Student: The target is a YCII-related domain-containing protein from Actinomycetes, possibly just one domain of it: MYVILIDYTSELEDIDSALDAHGIWLNENYAAGRFLASGRREPRTGGVILAANRPREEIEAAVAKDPFALRGLAKHAIVEFHPSRVADDSLAKLFGD

The starting binder is an antibody Fv, numbered sequentially along each chain: VH: QVQLQQSGAELSKPGASVKMSCKASGYTSTNLTIHWIKQRPGQGLEWIGYIWLKDGFTEYNQNFKDKATLTADKSSSTAYMELSSLTSEDSAVYYCARLGTEKSYWGQGTTLTVSS VL: DIQLTQSPSSLAVSAGDNVTMSCKSSQSLLSEYEGGQLLAWYQQKPGQSPKLLIYWASTRQSGVPDRFTGSGSGTDFTLTISRVQVEDLAIYYCHQFHPPLTFGGGTKLEIK

This is the structural model for those sequences.
Amino acid sequence: MYVILIDYTSELEDIDSALDAHGIWLNENYAAGRFLASGRREPRTGGVILAANRPREEIEAAVAKDPFALRGLAKHAIVEFHPSRVADDSLAKLFGD
Amino acid sequence: QVQLQQSGAELSKPGASVKMSCKASGYTSTNLTIHWIKQRPGQGLEWIGYIWLKDGFTEYNQNFKDKATLTADKSSSTAYMELSSLTSEDSAVYYCARLGTEKSYWGQGTTLTVSS
Amino acid sequence: DIQLTQSPSSLAVSAGDNVTMSCKSSQSLLSEYEGGQLLAWYQQKPGQSPKLLIYWASTRQSGVPDRFTGSGSGTDFTLTISRVQVEDLAIYYCHQFHPPLTFGGGTKLEIK
């Protein structure tokens, strides 16, 4: 599984001008089953995306198409992890074992 | 300090064109957006479109795509708007602005009067 | 395109009154991925550029008095001004940030 960390490198006004396109990109990746959850950071310095257990190359290709990446507005880091402990049995299904 | 300085008032005739400017200062990057907004006397606010200063990418309100042309000079951090085929309906104050969901910065406005 | 309909178009009140104005959107303004209502309120005083008062439907901009309160969600939003003061004479616009960007028709507030 992956955590995608988005760090804004531009003014919020310029991020916000690409916000609609970023939302469309999120929707496409939710529909494809690549993204499981996402949200903005507090304070508003970027975002976090929880991505499904897919080939790393597939996640990298999706991230490269983020309008924030294409416009040079943010940096993305892709952290792969293997969940070994969960708080609840209902959460175990998210991790695919 | 962030500032948007617009060019002075314009008086034009029907059928002519006019070009006005908006200079952004107080920024360290050219990866900036400038939005343009029209306000007719006693009327509300209409979004015209925006431009990215770095590469000149634009999006327009469909109602203005045949009226307004947005351009930029990133070396001077200046956005331009040209209005063509002027009519009395183009008489308005035109604002440039940096529009965010949580912040905005507005120029002082440029008044255009189109009279026969 | 998202239409914003404001009501009333104008009102006149005495200083010290409370006022409420409405903004209705043709579509939900909930940003599921940003986690809030993408609705702003602007104040425009005579001869001035618009000034942002409220963003994300209910958050006051820095320096805006707490007598200005934004509320609502989805398609129905309100701006309330408690104990209206003479300097609150302005036109108030709601604004949404989904392209093409749109503004409401405005509510003109006059103080008797």
């Amino acid at each position: 599984m992956y955590v995608i960390l988005i760090d804004y490198t531009s003014e919020l006004e310029d991020i916000d001008s690409a916000l609609d396109a970023h939302g469309i990109w999120l929707n496409e990746n939710y529909a494809a089953g690549r993204f499981l959850a996402s949200g903005r950071r507090e304070p508003r310095t970027g975002g976090v995306i929880l991505a499904a257990n897919r080939p790393r190359e597939e996640i990298e290709a999706a991230v490269a198409k983020d309008p924030f990446a294409l416009r040079g507005l943010a940096k993305h880091a892709i952290v792969e992890f293997h969940p070994s402990r969960v708080a609840d049995d209902s959460l175990a299904k998210l991790f695919g074992d | 300090q962030v500032q948007l300085q617009q060019s002075g008032a314009e008086l034009s005739k029907p059928g002519a064109s006019v070009k006005m400017s908006c200079k952004a200062s107080g920024y360290t990057s050219t990866n900036l957006t400038i939005h343009w907004i029209k306000q007719r006397p006693g009327q509300g606010l209409e979004w015209i479109g925006y431009i990215w200063l770095k590469d000149g990418f634009t999006e327009y309100n469909q109602n203005f795509k045949d009226k307004a042309t947005l351009t930029a000079d990133k070396s001077s951090s200046t956005a331009y708007m040209e209005l063509s085929s002027l009519t009395s309906e183009d008489s308005a104050v035109y604002y440039c602005a940096r529009l965010g969901t949580e912040k905005s910065y507005w120029g002082q406005g440029t008044t255009l009067t189109v009279s026969s | 395109d998202i239409q914003l309909t404001q009501s009333p178009s104008s009102l006149a009140v005495s200083a010290g009154d409370n006022v409420t104005m409405s903004c209705k959107s043709s579509q939900s303004l909930l940003s599921e991925y940003e986690g809030g209502q993408l609705l702003a309120w602007y104040q425009q005083k005579p001869g001035q550029s618009p000034k942002l008062l409220i963003y994300w439907a209910s958050t006051r901009q820095s320096g805006v008095p707490d007598r200005f309160t934004g509320s609502g969600s989805g398609t129905d939003f309100t701006l309330t001004i408690s104990r209206v003061q003479v300097e609150d004479l302005a036109i108030y616009y709601c604004h949404q940030f989904h392209p093409p960007l749109t503004f409401g028709g405005g509510t003109k507030l006059e103080i008797k």

Where does it sit?

Tutor: Mainly along a helical stretch bearing the target's Glu13, Asp14, Asp16, Ser17 and Asp20, with Arg40, Arg44 and Arg71 nearby. Binder residues will carry VH or VL; the rest are the target's. Every structure and outcome here is computed, with no experimental check.

Student: Round one makes VH K103R and VL Y33W. VH Lys103, in CDR-H3, only grazes Glu13. VL Tyr33, in CDR-L1, lies against Leu26, Asn27 and Tyr30, hydrogen bonding to Asn27. What happens to predicted binding?

Tutor: It improves, and both are kept. VH Arg103 forms salt bridges with Glu11 and Glu13. VL Trp33 settles among Ile6, Leu19, His22, Leu26, Ser38, Gly39, Gly47 and Ile49, hydrogen bonding to Tyr8 and, backbone to backbone, to Arg40. The large indole seems to fill a mostly nonpolar pocket, though either mutation could be responsible.

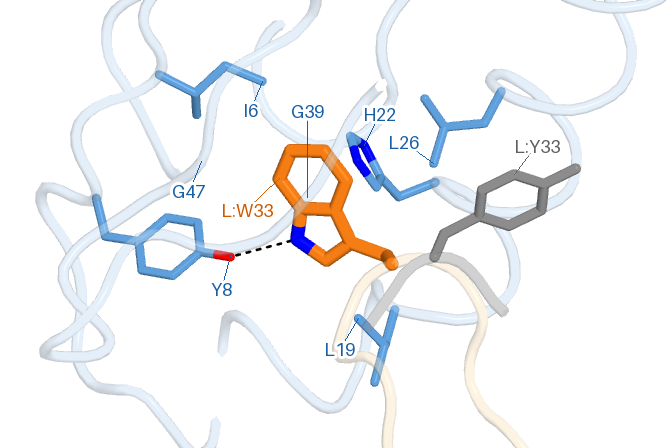
VL Y33W beside Ile6, Tyr8, His22 and Leu26, with the old side chain gray, the new one orange and target residues blue. Here and below, any dashes link polar atoms that lie close in one sampled model; the text goes by what most predictions agree on, which may be fewer bonds.

Student: Each round builds on the best design so far. Next come VL Q37L, where the glutamine has no lasting contact, and VL P99L, where the CDR-L3 proline rests on Asp20. Which way would modelled binding move?

Tutor: Upward, so both carry forward. VL Leu37 stays clear of the target, while VL Leu99 keeps the Asp20 contact and adds a backbone hydrogen bond. Proline lacks an amide hydrogen to donate, which may explain the gain. VL Trp33 also reaches Phe68.

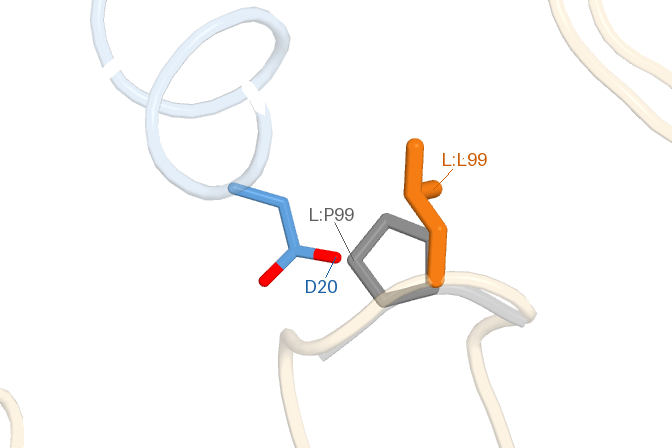
VL P99L beside Asp20.

Student: What affinity change is expected from VL W33F with VL E34D? The tryptophan occupies its pocket; the glutamate touches Leu19, bonds to Arg40 through its backbone and pairs with Arg44.

Tutor: A decrease. VL Phe33 meets only Leu19, His22 and Leu26, without the hydrogen bonds, and VL Asp34 touches Arg40 but loses the salt bridge. Both probably reach too short a distance.

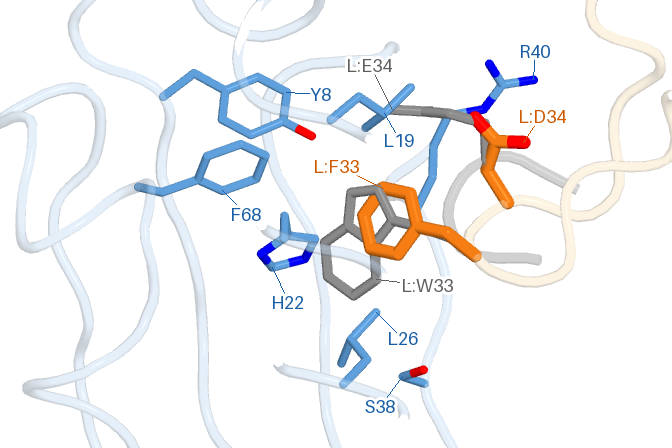
VL W33F and E34D near Tyr8, Leu19, His22, Leu26 and Arg40.

Student: Briefly, VH Y27R with VH R103Y, and predicted binding? The CDR-H1 tyrosine leans on Glu11, and the arginine bridges Glu11 and Glu13.

Tutor: They impair it. VH Arg27 pairs with Glu11, but VH Tyr103 merely lies against Glu13. The new charge pair apparently cannot make up for those lost.

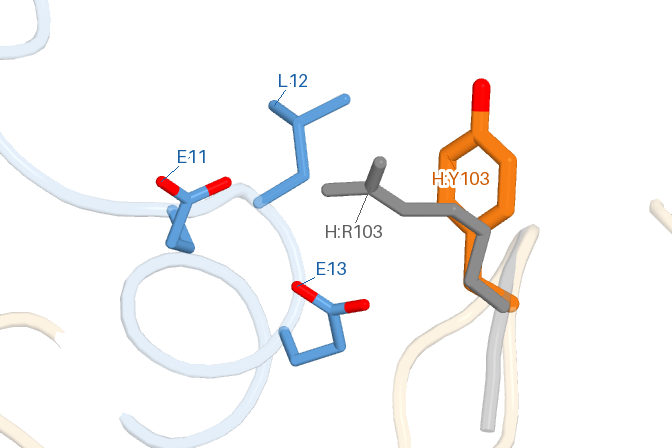
VH R103Y near Glu11, Leu12 and Glu13.

Student: VH G100N replaces a CDR-H3 glycine that skims Glu13 and Asp16, and VH R103K replaces that same arginine. In what direction does predicted binding go?

Tutor: Downward. VH Asn100 contacts Leu12, Glu13 and Asp16, hydrogen bonding to Glu13, but VH Lys103 holds no steady contact. Positive charge alone may not replace arginine's broad guanidinium group, and the asparagine could carry its own cost.

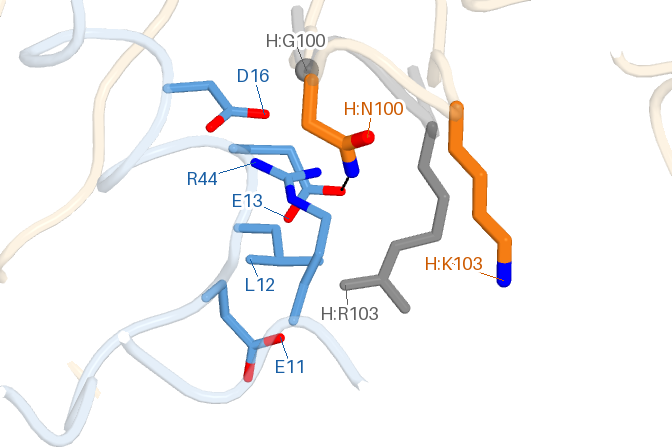
VH G100N and R103K near Glu11, Leu12, Glu13 and Asp16.

Student: VH Asp55, in CDR-H2, forms a salt bridge with Arg71, as VL Glu34 does with Arg44. What is the expected affinity change for VH D55W plus VL E34Q?

Tutor: A decrease. VH Trp55 lies against Arg71 and bonds to its backbone, and VL Gln34 hydrogen bonds to Arg44. Both salt bridges are gone, suggesting that neutral partners serve these arginines less well.

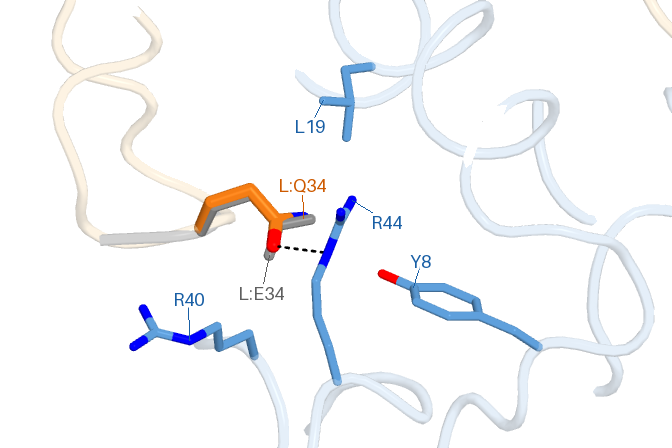
VL E34Q near Leu19, Arg40 and Arg44.

Student: How does modelled binding respond to VH T33Y with VL W33M? The CDR-H1 threonine hydrogen bonds to Asp14 and Ser17, and the tryptophan is the pocket residue.

Tutor: It suffers badly. VH Tyr33 reaches Arg71 and Leu73 but gives up the side-chain bonds to Asp14 and Ser17. VL Met33 touches just Leu19, Gly23 and Leu26. A flexible chain probably fills the pocket poorly, and VH Asn31 also loses its bonds to the Arg71 and Gly72 backbone.

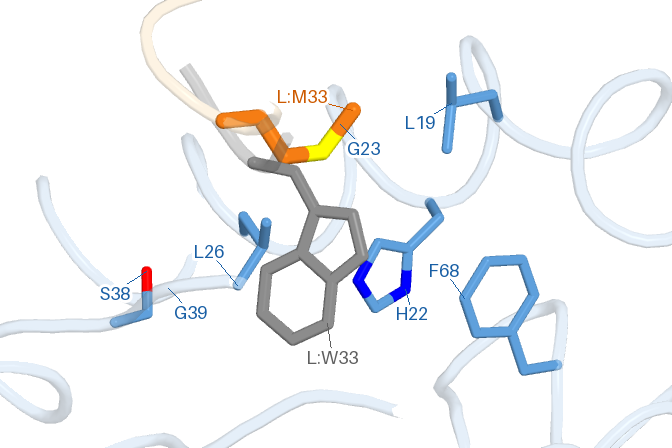
VL W33M near Leu19, His22, Gly23 and Leu26.

Student: Now VH T101S and VL G36P. The threonine presses against Asp16 and hydrogen bonds to it and Arg44; the glycine brushes Arg40. Would predicted binding shift?

Tutor: Yes, downward. VH Ser101 keeps the bonds but, lacking the methyl, loses the packing. VL Pro36 leans on Arg40, while VL Trp33 loses Ile6, Tyr8 and Ser38. Perhaps proline stiffens the loop and unseats the indole.

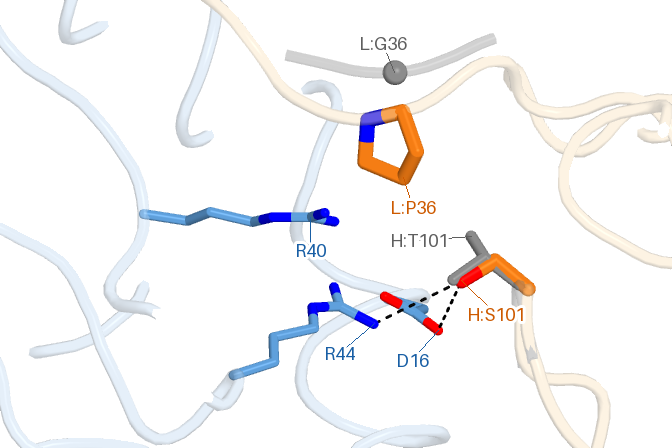
VH T101S and VL G36P near Asp16, Arg40 and Arg44.

Student: VH G100K and VL G35Y replace two glycines, the first skimming Glu13 and Asp16, the second Arg40. What is expected for affinity?

Tutor: A large decrease. The antibody adopts a different pose, with VH Lys100 bridging Glu11 and Asp14 and VL Tyr35 against Ile24. The original arrangement may lack room for this much bulk.

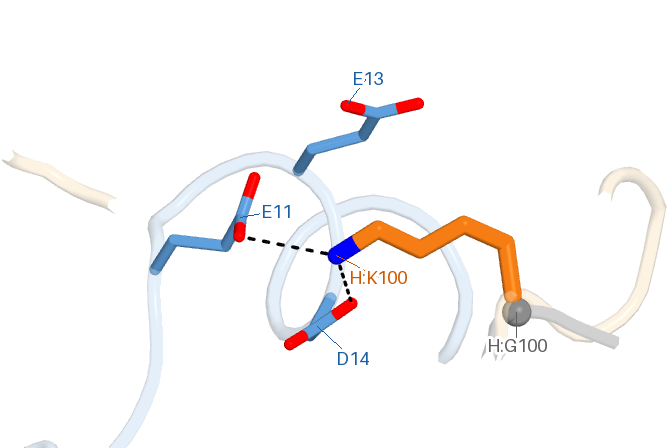
VH G100K near Glu11, Glu13 and Asp14, with the old binder laid onto the new pose.

Student: VH R103H changes the partner of Glu11 and Glu13, and VL L38H a leucine at the edge of Leu19. Their effect on predicted binding?

Tutor: They impair it. VH His103 hardly reaches Glu13, and VL His38 remains marginal. Histidine is shorter than arginine and mostly neutral, which likely costs the salt bridges.

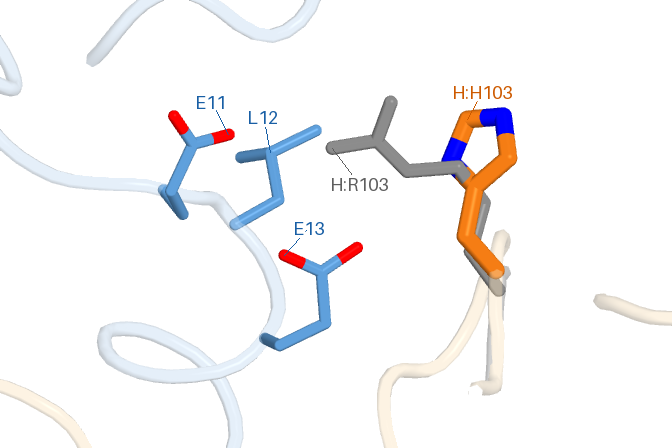
VH R103H near Glu11, Leu12 and Glu13.

Student: Where would VH G100N with VL G35E take modelled binding? Again, these glycines lightly touch Glu13 and Asp16, and Arg40, respectively.

Tutor: Far downward. No reliable pose emerges, so there are no contacts to interpret. Glycine may permit loop shapes that other residues resist, but that is conjecture.

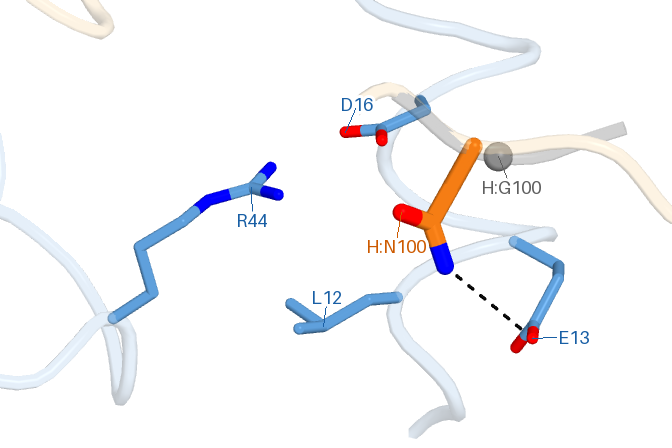
VH G100N near Leu12, Glu13, Asp16 and Arg44.

Student: What affinity change is expected for VH Y105L with VL L99Q? The tyrosine now only grazes Glu13, and the leucine rests on Asp20, bonding to it through the backbone.

Tutor: None to speak of, so neither is kept. VH Leu105 makes no lasting contact. VL Gln99 retains the Asp20 backbone bond and adds a bond to Ser17's backbone. That fits the idea that the backbone matters most at VL 99.

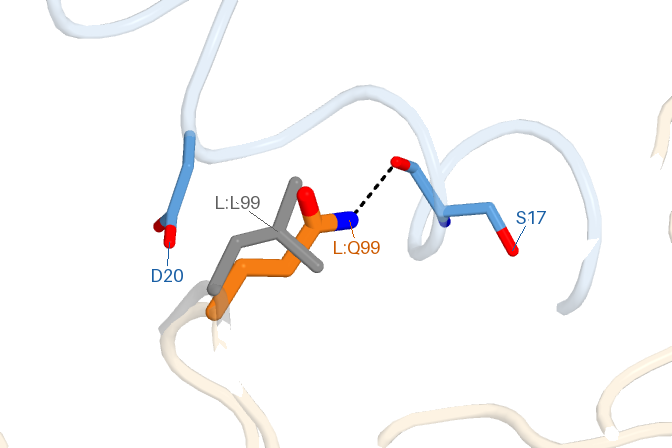
VL L99Q beside Ser17 and Asp20.

Student: VL L30Y and VL S31N alter CDR-L1 residues with no steady hold on the target. And predicted binding?

Tutor: It improves, and both join the best design so far. Neither new residue engages the target, and VH Phe57 loses its contact with Arg71, so contacts don't explain the gain. An effect on loop shape is possible.

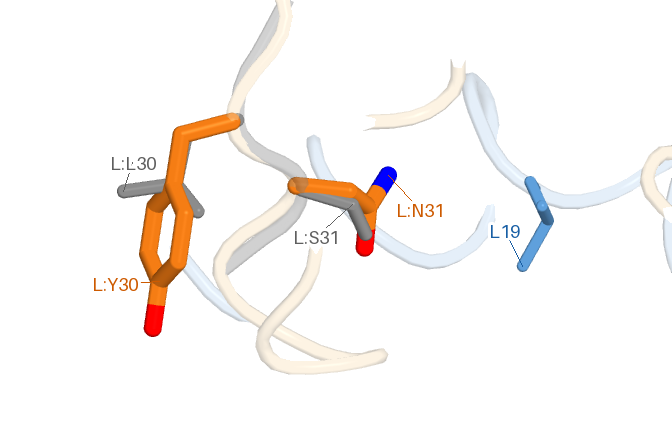
VL S31N and L30Y, shown with Leu19.

Student: VH D55W removes the aspartate paired with Arg71, and VL L38D the leucine bordering Leu19. In what direction, if any, does predicted binding move?

Tutor: Sharply downward. VH Trp55 rests on Arg71 without a salt bridge, VL Asp38 has no stable contact, and VL Trp56 in CDR-L2 loses Arg40 and Arg44. The fall is steeper than in the earlier D55W round, so the new aspartate may be disturbing its neighbours.

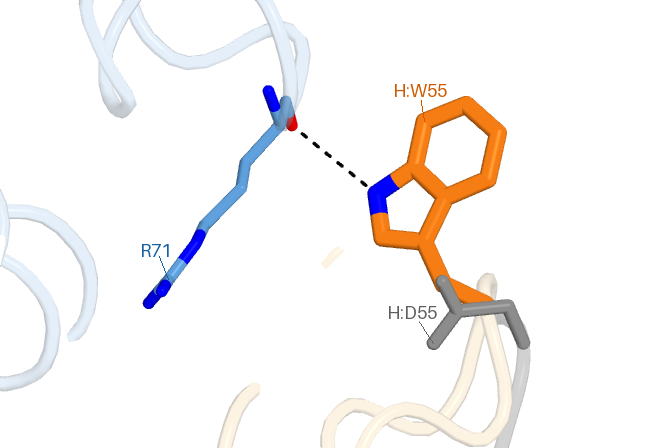
VH D55W beside Arg71.

Student: Consider VH T101F with VL W33Y, replacing the threonine bonded to Asp16 and Arg44 and the tryptophan in the pocket. The expected affinity change?

Tutor: A large decrease. VH Phe101 contacts Asp16, Leu19 and Arg44, but has no hydroxyl and keeps only its backbone bond. VL Tyr33 sits by Gly23 and Leu26, bonding to Asn27 as it did originally. Losing both the pocket and the hydroxyl bonds probably adds up.

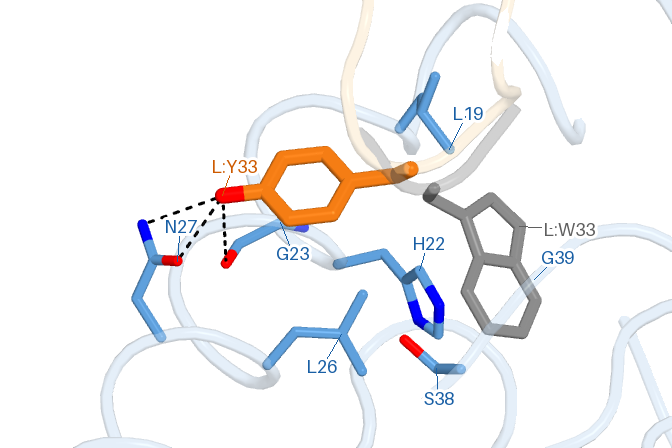
VL W33Y near Gly23, Leu26 and Asn27.

Student: Briefly, VH G100R with VL W33S, and modelled binding? That is the glycine by Glu13 and Asp16, and the pocket tryptophan again.

Tutor: They impair it severely. VH Arg100 lies against Leu12, Glu13 and Asp16 without forming a salt bridge, and VL Ser33 scarcely touches anything. Serine presumably leaves the pocket empty, while the arginine may crowd CDR-H3, where VH Thr101 and VH Arg103 lose packing.

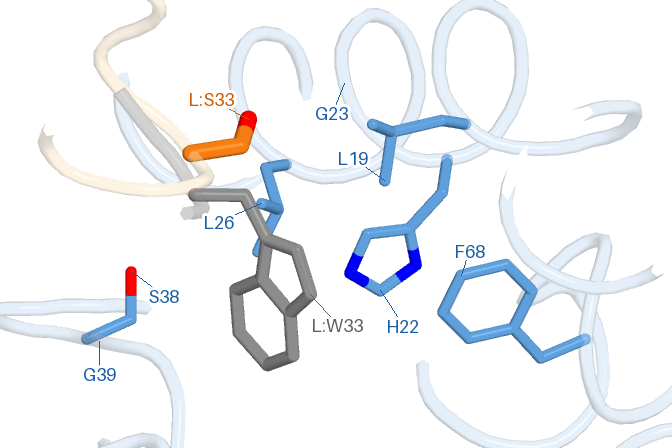
VL W33S near Leu19, His22, Gly23, Leu26 and Gly39.

Student: VH Trp52, in CDR-H2, covers Asp14, Ser17, Arg71 and Leu73, while VL Gly36 brushes Arg40. Which way would VH W52D with VL G36D move predicted binding?

Tutor: It stays about level, and neither is adopted. VH Asp52 pairs with Arg71, and VL Asp36 remains peripheral. VH Thr28 and VH Ser29 gain bonds to Glu11 and Asp14 respectively, while VH Thr33 and VH His35 lose theirs to Ser17. The gains and losses seem to cancel.

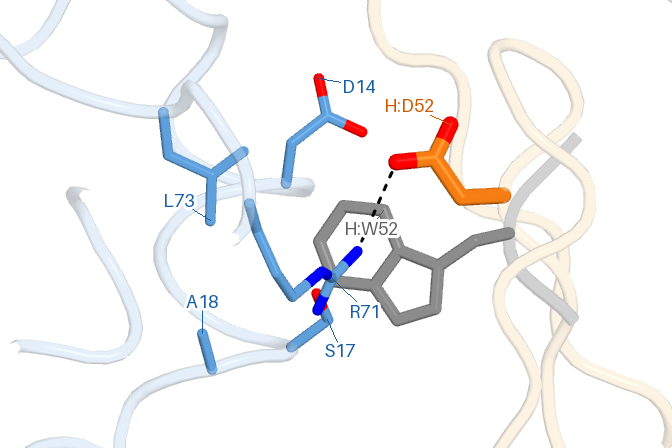
VH W52D near Asp14, Ser17, Arg71 and Leu73.

Student: What affinity change is expected from VL W33F with VL H98R? Besides the pocket tryptophan, this replaces a CDR-L3 histidine that touches and hydrogen bonds to Asp20.

Tutor: A decrease. VL Phe33 contacts only Leu26, VL Arg98 hardly meets Asp20 despite its opposite charge, and VL Leu99 loses its backbone bond. Poor fit at both places is the likely cause.

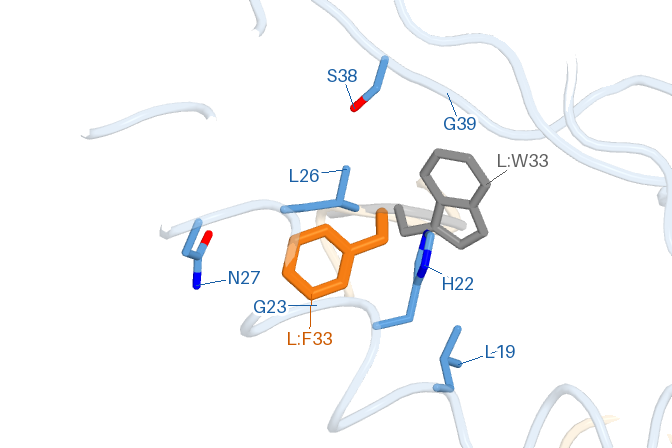
VL W33F near Leu19, His22, Gly23 and Leu26.

Student: Which design is best overall?

Tutor: The one from round thirteen, carrying VH K103R and VL L30Y, S31N, Y33W, Q37L and P99L. Its interface is confidently modelled, and it is predicted to bind far better than the start: VH: QVQLQQSGAELSKPGASVKMSCKASGYTSTNLTIHWIKQRPGQGLEWIGYIWLKDGFTEYNQNFKDKATLTADKSSSTAYMELSSLTSEDSAVYYCARLGTERSYWGQGTTLTVSS VL: DIQLTQSPSSLAVSAGDNVTMSCKSSQSLYNEWEGGLLLAWYQQKPGQSPKLLIYWASTRQSGVPDRFTGSGSGTDFTLTISRVQVEDLAIYYCHQFHLPLTFGGGTKLEIK

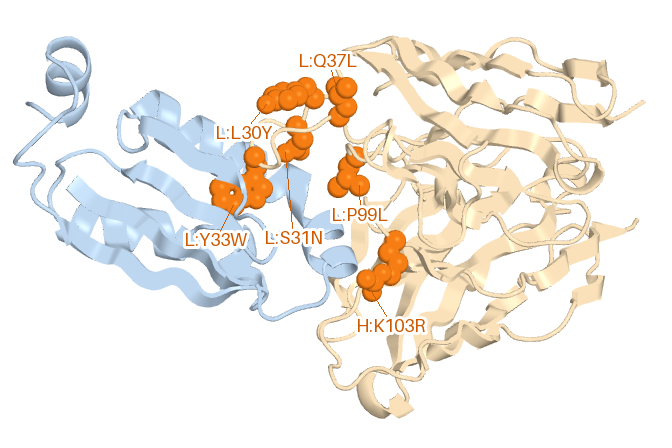
The final complex, with the target pale blue, the binder pale orange and side chains that differ from the start as orange spheres.

Student: So what does this target want?

Tutor: Mutations came in pairs, so individual credit is inferred. The predictions most clearly favor tryptophan at VL 33, filling the pocket around Ile6, His22, Leu26 and Ile49 and bonding to Tyr8. They favor arginine at VH 103 facing Glu13, and acids at VH 55 and VL 34 facing Arg71 and Arg44. Along the helix, they favor threonines at VH 33 and VH 101 for Asp14, Ser17 and Asp16, and histidine at VL 98 plus a free backbone amide at VL 99 for Asp20. VH 52 appears more tolerant.

They argue against shrinking the pocket residue, neutralizing those salt bridges, replacing the glycines at VH 100 and VL 35, or putting proline at VL 36 or aspartate at VL 38.